# Charge and packing at the interface of a minibinder with a putative CoA-binding protein

A surface that mixes aromatic rings with charges of both signs poses a chemical problem: a binder must cover nonpolar groups while accommodating neighbours that are normally surrounded by water. The site studied here, formed by helices and loops of a putative CoA-binding protein from Thermotogae, was of this kind. All structures and binding outcomes described below were computed predictions, not measurements.

Target sequence: MIYKENAKKILETFKTVVVVGFSKSPEKAANYVPTYLIEMGFRIVPVNPSMEEYSGLKVYPDLEAVVADGIELEVVEIFRPSEEAESIALKAIELGAKAVWLQKGIYSEKAQLAADENGVLYVEDLCMFEEHRRISL

Starting minibinder, 88 residues: QPSSEDMVSRVMENARGFSGEIRKAVKKEAEKFAKLLDEGLSIEEVEQEVEKKVAEARKISGKLYELYMFVLFLMEKAGREILRELAQ

The predicted pose of the binder on its target:
């Protein structure tokens, strides 16, 4: 219940989503979820160290590069396995993210606790596409 | 009211450029769900049926979950495009 309330607050408050683990494969959630969000009016900032550009969007190698380019972190959405997601979430919080969202099937108790300690909105194990659909009804 | 054929055509149009294997699986599932339009369900009701299948699939395997999530994405996109066109 708390994560669905946080999801609603995030999607209603922020319009820029930094997507860590962005995929160029259109059948992957790490591609079609950001694609859906663009069509709903969100700004998407893709992060993937193996990619430099996607469909006219600059792709950043990591979160530090995003911040170095003058983009303030709002929502950091993470599509990496839980072990990797934890360190990425902690880095996002350190860099001033307002919200951290671990996608469906991704969990980190440590990231959740760090987010709480720092007043950062936290979501895990929810899909932004599914939650946005539910809220927009 | 859009027909099943209208929905499937739009889904497959939006699936251009995907692998043949993915397109085949998507077409098969989209045809099954879109037939509900011919039975009188709204686009939203059809999407709700896909969501039920997603929930079922998640309990069975990650592969099925991923397939039905992708089907949901394509059908939502097609439905939104059709509804936008009807509103013009």
């Amino acid at each position: 219940m708390i994560y669905k309330e946080n999801a609603k607050k995030i999607l209603e408050t922020f319009k820029t989503v930094v997507v860590v683990g962005f995929s160029k494969s259109p059948e992957k959630a790490a591609n079609y979820v950001p694609t859906y969000l663009i069509e709903m009016g969100f700004r998407i900032v893709p992060v993937n160290p193996s990619m430099e550009e996607y469909s006219g969007l600059k792709v950043y190698p990591d979160l530090e590069a995003v911040v170095a380019d003058g983009i303030e972190l709002e929502v950091v959405e993470i599509f990496r396995p839980s072990e990797e997601a934890e360190s990425i979430a902690l880095k996002a919080i350190e860099l001033g993210a307002k919200a951290v969202w671990l996608q469906k099937g991704i969990y980190s108790e440590k990231a959740q606790l760090a987010a709480d300690e720092n007043g950062v909105l936290y979501v895990e194990d929810l899909c932004m596409f599914e939650e946005h659909r539910r809220i927009s009804l | 009211q859009p027909s099943s054929e209208d929905m499937v055509s739009r889904v497959m149009e939006n699936a251009r450029g995907f692998s043949g294997e993915i397109r085949k699986a998507v077409k098969k599932e989209a045809e099954k769900f879109a037939k509900l339009l011919d039975e009188g369900l709204s686009i939203e009701e059809v999407e709700q049926e896909v969501e039920k299948k997603v929930a079922e699939a998640r309990k069975i395997s990650g592969k099925l979950y991923e397939l039905y999530m992708f089907v949901l994405f394509l059908m939502e996109k097609a439905g939104r495009e059709i509804l936008r066109e009807l509103a013009q």

Each trial introduced a mutation into the best design so far, called the reference, and was compared with it. Mutations always refer to the binder.

## The binder's helices 2, 3 and 4

As far as predicted binding went, R80E was highly detrimental. The arginine, on helix 4, had formed a salt bridge with target E39 and rested against target M40. The variant could not be placed on the target with confidence, but a glutamate here would presumably have replaced attraction to E39 with repulsion.

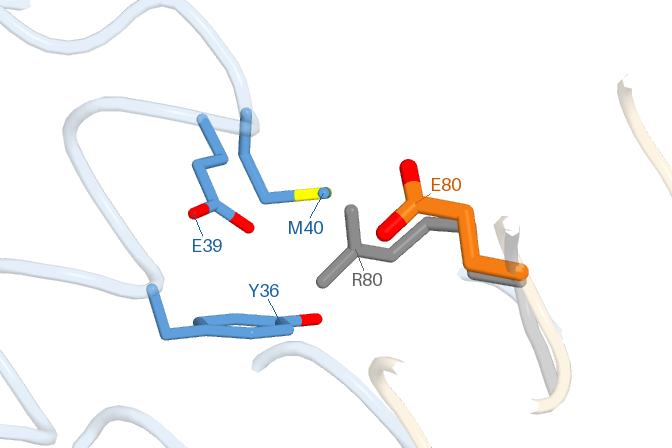
R80E laid onto the reference pose, with the old side chain gray, the new one orange and target Y36, E39 and M40 blue. In every panel, a dashed line is a polar contact in that particular model; a bond that most other predictions lack is treated as absent in the text.

In the I22V variant, modelled binding was about as strong as in the reference. The isoleucine, on helix 2, had touched target E27, whereas the shorter valine made no persistent contact. That contact apparently contributed little, and isoleucine was retained.

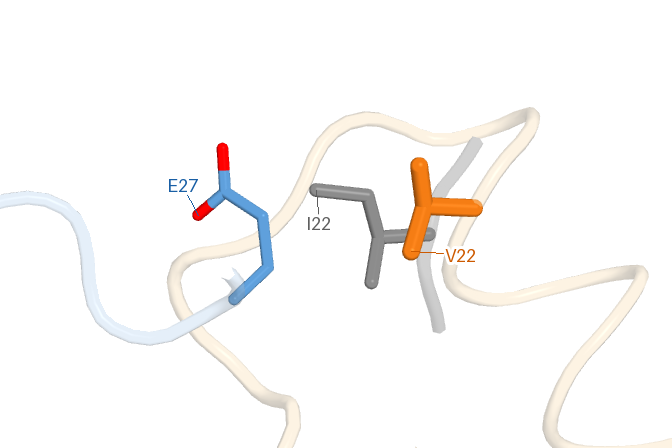
I22V beside target E27.

E51K greatly weakened predicted binding. This helix 3 glutamate had been paired with target R133, and no reliable complex emerged with lysine in its place. The likely cause was the exchange of a salt bridge for neighbouring positive charges.

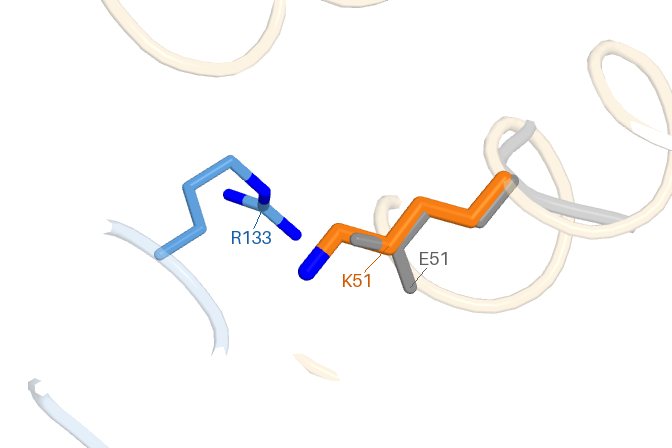
E51K laid onto the reference pose, with target R133.

E47K made computed binding much weaker. One turn away on helix 3, this glutamate had also formed a salt bridge with target R133, and the lysine put a like charge close to that arginine. Binder E44 and E76 gained salt bridges with R133, but these seemed insufficient to offset the repulsion.

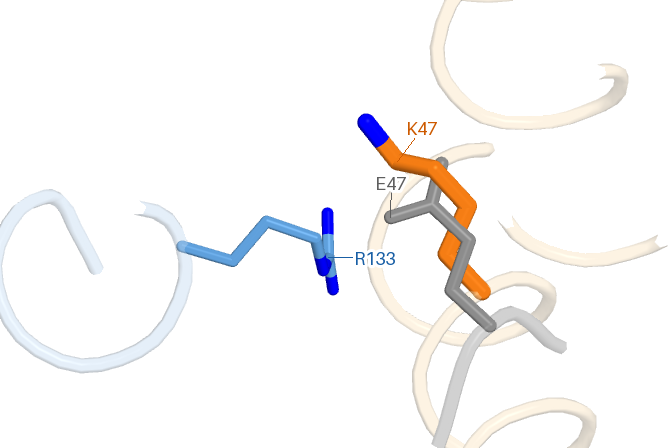
E47K beside target R133.

## Helix 4 against the target

For predicted binding, Y65W was detrimental. Both the tyrosine and the tryptophan lay against target K104, so the contacts did not explain the loss. The larger indole may simply have fitted this part of helix 4 less comfortably.

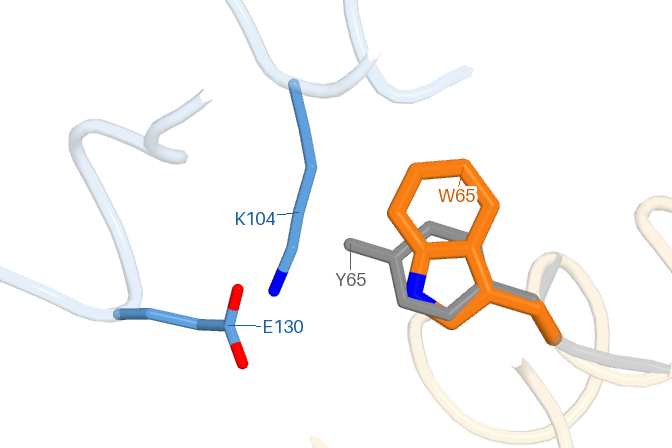
Y65W with target K104 and E130.

In the M69W variant, the modelled association was far weaker than in the reference. Methionine had nestled against target F129 and E130, while the tryptophan variant had no dependable placement. A flexible, unbranched side chain can adapt to a confined space, and the rigid indole was probably too bulky to do so.

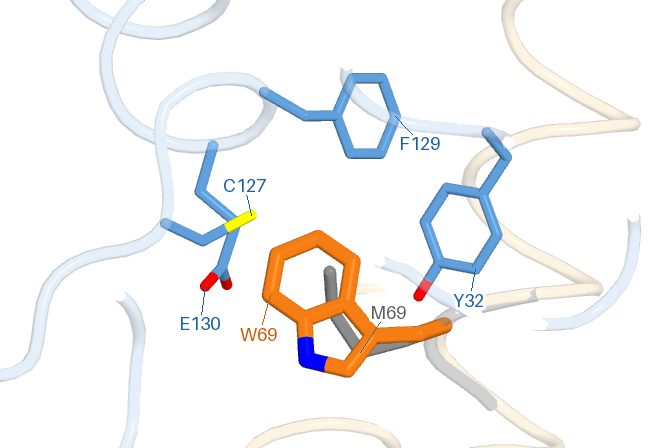
M69W laid onto the reference pose, with target Y32, C127, F129 and E130.

R80L sharply weakened predicted binding. Leucine lost the salt bridge with target E39 and only grazed target M40, although binder E76 gained a salt bridge with target R133. The shorter, uncharged side chain appeared unable to fill either of the arginine's roles.

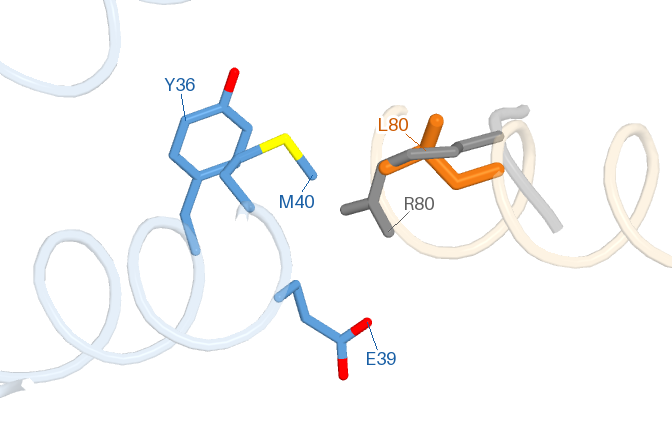
R80L with target Y36, E39 and M40.

R80F made computed binding much weaker. Phenylalanine preserved the contact with target M40 but could not pair with target E39. Since nonpolar contact alone did not suffice, the charge pair was probably the arginine's more important contribution.

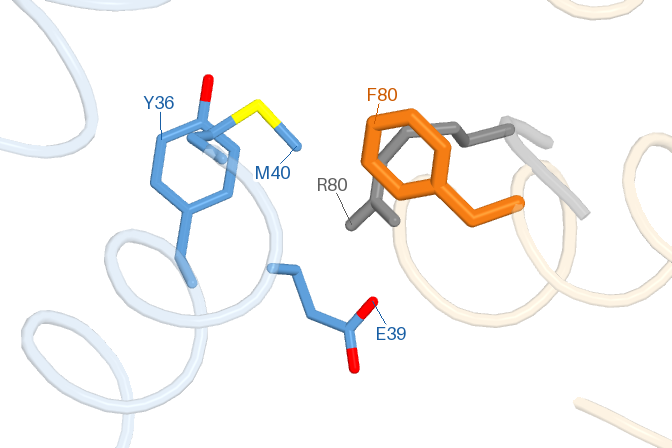
R80F with target Y36, E39 and M40.

As far as predicted binding went, E76K was severely detrimental. The glutamate had lain against target Y36, F129 and R133, and the lysine variant yielded no trustworthy arrangement of the complex. A positive charge brought near R133 was a plausible cause, as on helix 3.

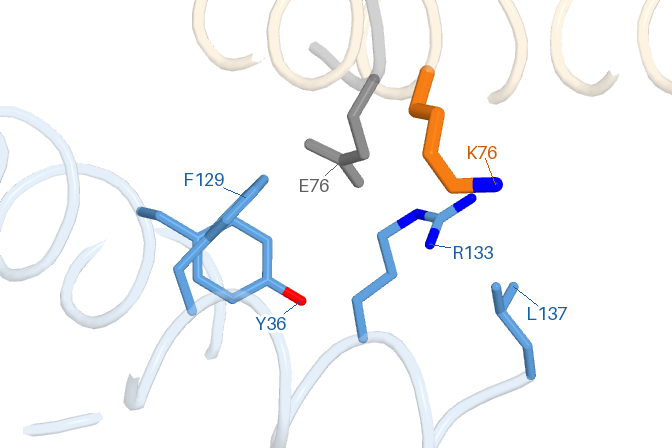
E76K with target Y36, F129, R133 and L137.

In the M69G variant, binding was predicted to be far weaker than in the reference. Glycine removed the side chain that had met target F129 and E130, and the binder's position became uncertain. Glycine also tends to destabilise helices. Together with M69W, this suggested that the position needed a side chain of intermediate bulk.

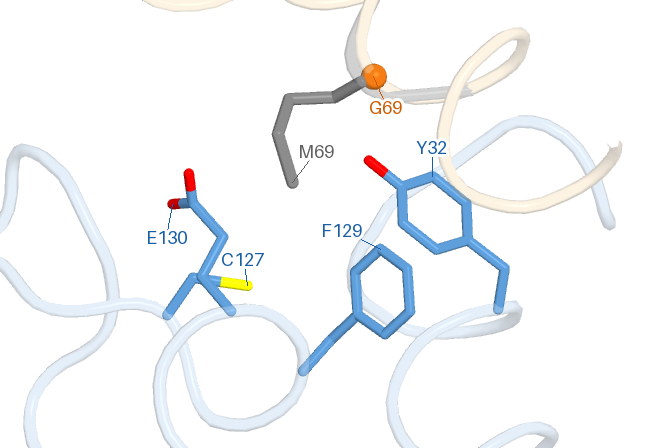
M69G laid onto the reference pose, with target Y32, C127, F129 and E130.

F73N greatly weakened modelled binding. The phenylalanine had sat among target Y32, T35, Y36 and F129, and without it no convincing complex was obtained. Small, polar asparagine was presumably a poor match for this largely aromatic patch, covering less of it and being costlier to withdraw from water.

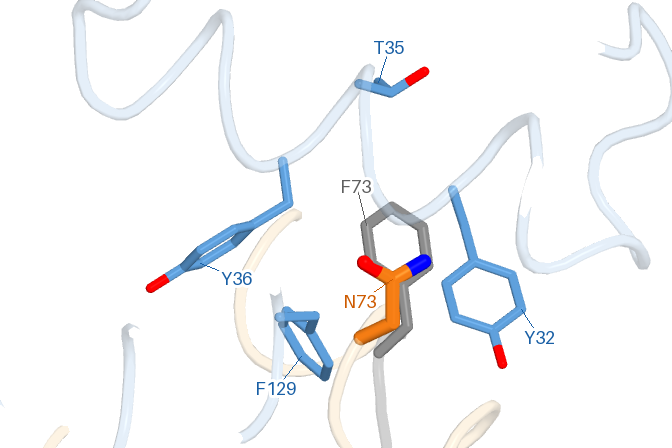
F73N with target Y32, T35, Y36 and F129.

K77M made predicted binding weaker. Methionine still touched target E39 but could not reproduce the lysine's salt bridge with it. Elsewhere, binder R84 paired with E39, while target R133 gained a contact with binder L72 and a salt bridge with binder E76. These adjustments apparently did not make up for the missing charge.

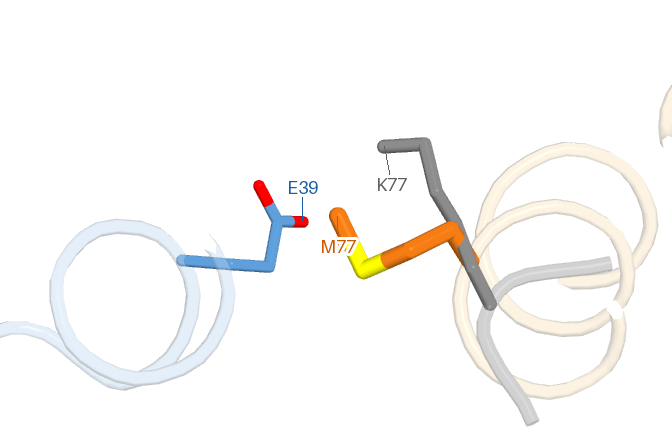
K77M beside target E39.

For computed binding, R80Y was highly detrimental. Tyrosine kept no lasting contact with the target, giving up both E39 and M40. Binder E76 also came close to the like charge of target E39, and binder R58 lost its salt bridge with target D125. Acidic, aliphatic and aromatic replacements had all fared badly at position 80, consistent with a need for positive charge there.

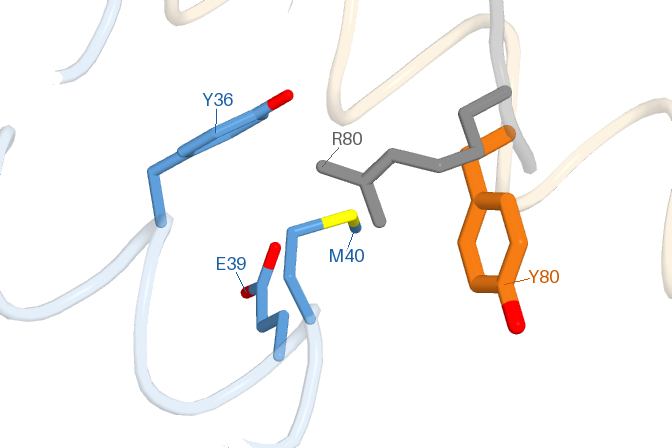
R80Y with target Y36, E39 and M40.

## The surface around target R133 and Y36

In the E76A variant, predicted binding was about as strong as in the reference. Alanine gave up the contacts with target Y36 and F129 and only brushed target R133, while binder R80 came to rest on Y36. The glutamate thus seemed dispensable, implying that E76K had suffered from what lysine introduced. The starting design remained the reference.

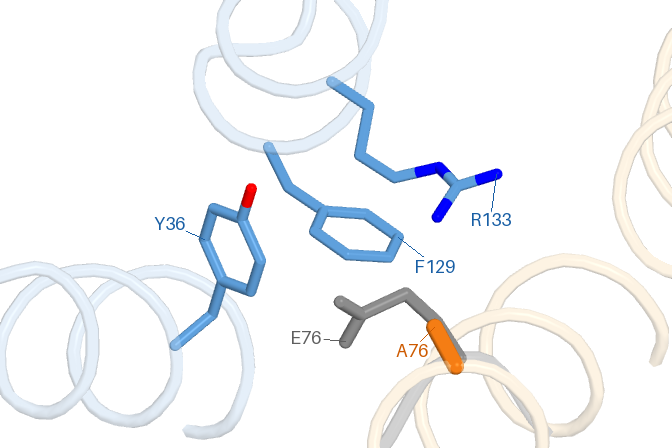
E76A with target Y36, F129 and R133.

E47L improved predicted binding, and the variant became the reference. Leucine lay against target R133 in place of the former salt bridge, and binder E44 took up a charge pairing with that arginine. Arginine offers a hydrocarbon stem as well as a charged tip, so this arrangement may have satisfied both. The E44 bridge had also appeared with E47K, which pointed to the side chain at position 47, nonpolar or positive, as the difference between those outcomes.

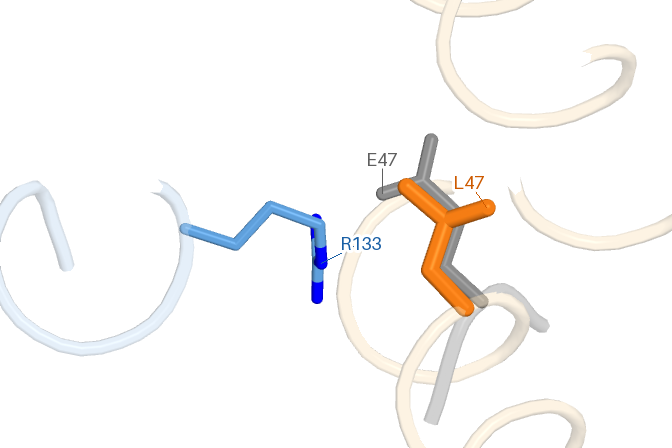
E47L beside target R133.

E76F, added to E47L, made modelled binding stronger and was carried forward. In the reference, the glutamate had touched target Y36 and F129; phenylalanine instead met target Y36, E39 and M40. An aromatic ring probably made good use of the tyrosine and methionine surfaces, which alanine was too short to cover.

The surrounding contacts shifted as well. Binder E51 settled against target R133, binder M69 reached target Y32, and binder R58 formed a salt bridge with target E130. Meanwhile, binder K77 lost its bridge with target E39 and binder R80 lost contact with target M40. The gain could therefore not be assigned to any single interaction.

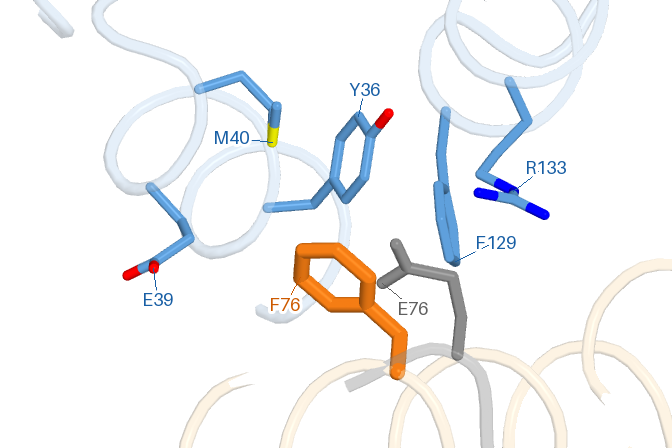
E76F with target Y36, E39, M40, F129 and R133.

## The surroundings of target E27 and E39

As far as predicted binding went, F18H was essentially neutral relative to the E47L/E76F reference. In this binder loop, histidine lay against target P26 and E27 just as phenylalanine had. Either flat ring seemed adequate despite the difference in polarity, and phenylalanine stayed.

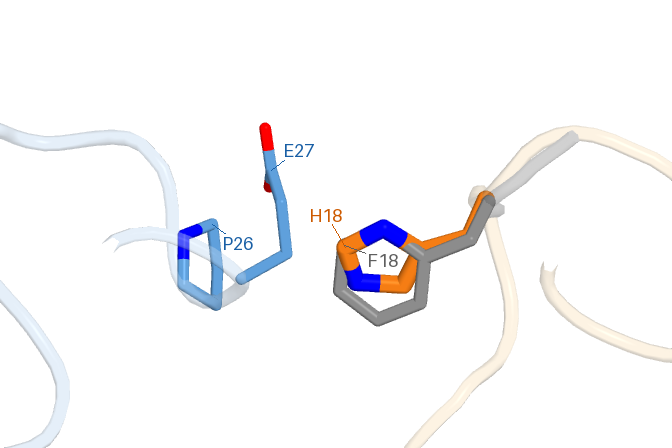
F18H with target P26 and E27.

In the R84K variant, computed binding was about as strong as in the reference. By this stage the helix 4 arginine formed a salt bridge with target E39, and lysine preserved it. The shape of the positive group appeared to matter little here, and the mutation was not kept.

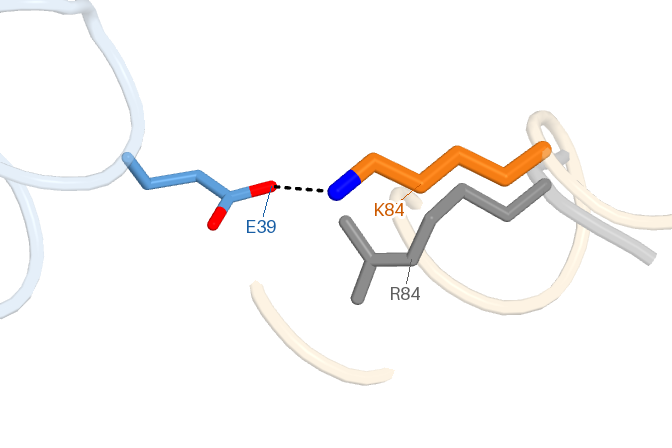
R84K beside target E39.

F70R improved predicted binding and was retained. The helix 4 phenylalanine had rested against target E27 and Y32, whereas arginine donated a hydrogen bond to the backbone of E27. Binder I22 also regained contact with E27, and binder R58 engaged target D125 through both a salt bridge and a hydrogen bond to its backbone. A long, positive donor plausibly suited this acidic loop better than a nonpolar ring, although the changes elsewhere may have contributed.

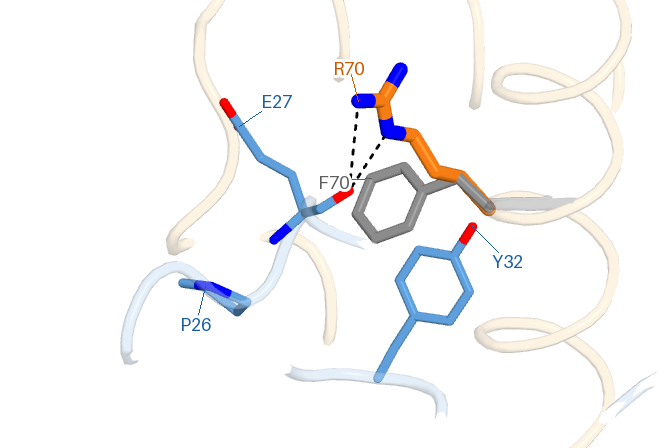
F70R with target P26, E27 and Y32.

## The interface as a whole

The best design was E47L/E76F/F70R. It was predicted to bind far better than the starting design, and its interface was modelled with confidence.

Final sequence: QPSSEDMVSRVMENARGFSGEIRKAVKKEAEKFAKLLDEGLSIEEVLQEVEKKVAEARKISGKLYELYMRVLFLMFKAGREILRELAQ

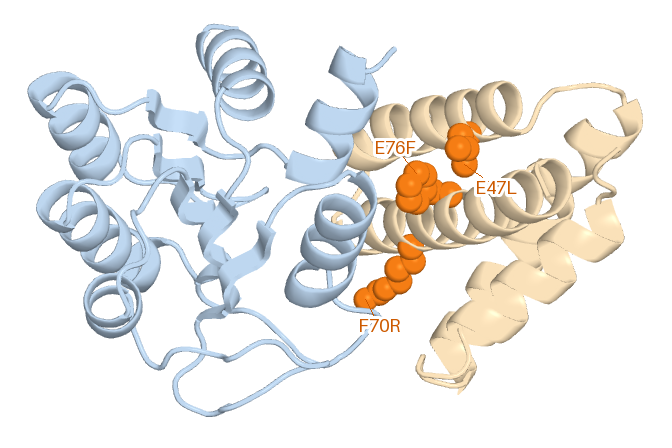
The whole final complex, with the target pale blue, the binder pale orange and the side chains of E47L/E76F/F70R as orange spheres.

The predictions favoured a nonpolar centre on binder helix 4: phenylalanine at 73 among target Y32, T35, Y36 and F129, a flexible methionine at 69 against target F129 and E130, and phenylalanine at 76 over target Y36 and M40. Tyrosine was preferred to tryptophan at 65.

Around that centre, they favoured complementary polar groups. Target E39 was best served by arginine at binder position 80, with either arginine or lysine at 84; lysine at 77 helped in the starting design, although its bridge was later lost. Target R133 was suited by binder glutamates at 51 and 44, the latter never varied, alongside leucine at 47. The target loop at E27 preferred arginine to phenylalanine at binder position 70, and tolerated modest changes at 18 and 22.

The changes to avoid, according to the predictions, were positive charge at binder positions 47, 51 and 76, loss of positive charge at 80, a very large or absent side chain at 69, and a small polar residue at 73.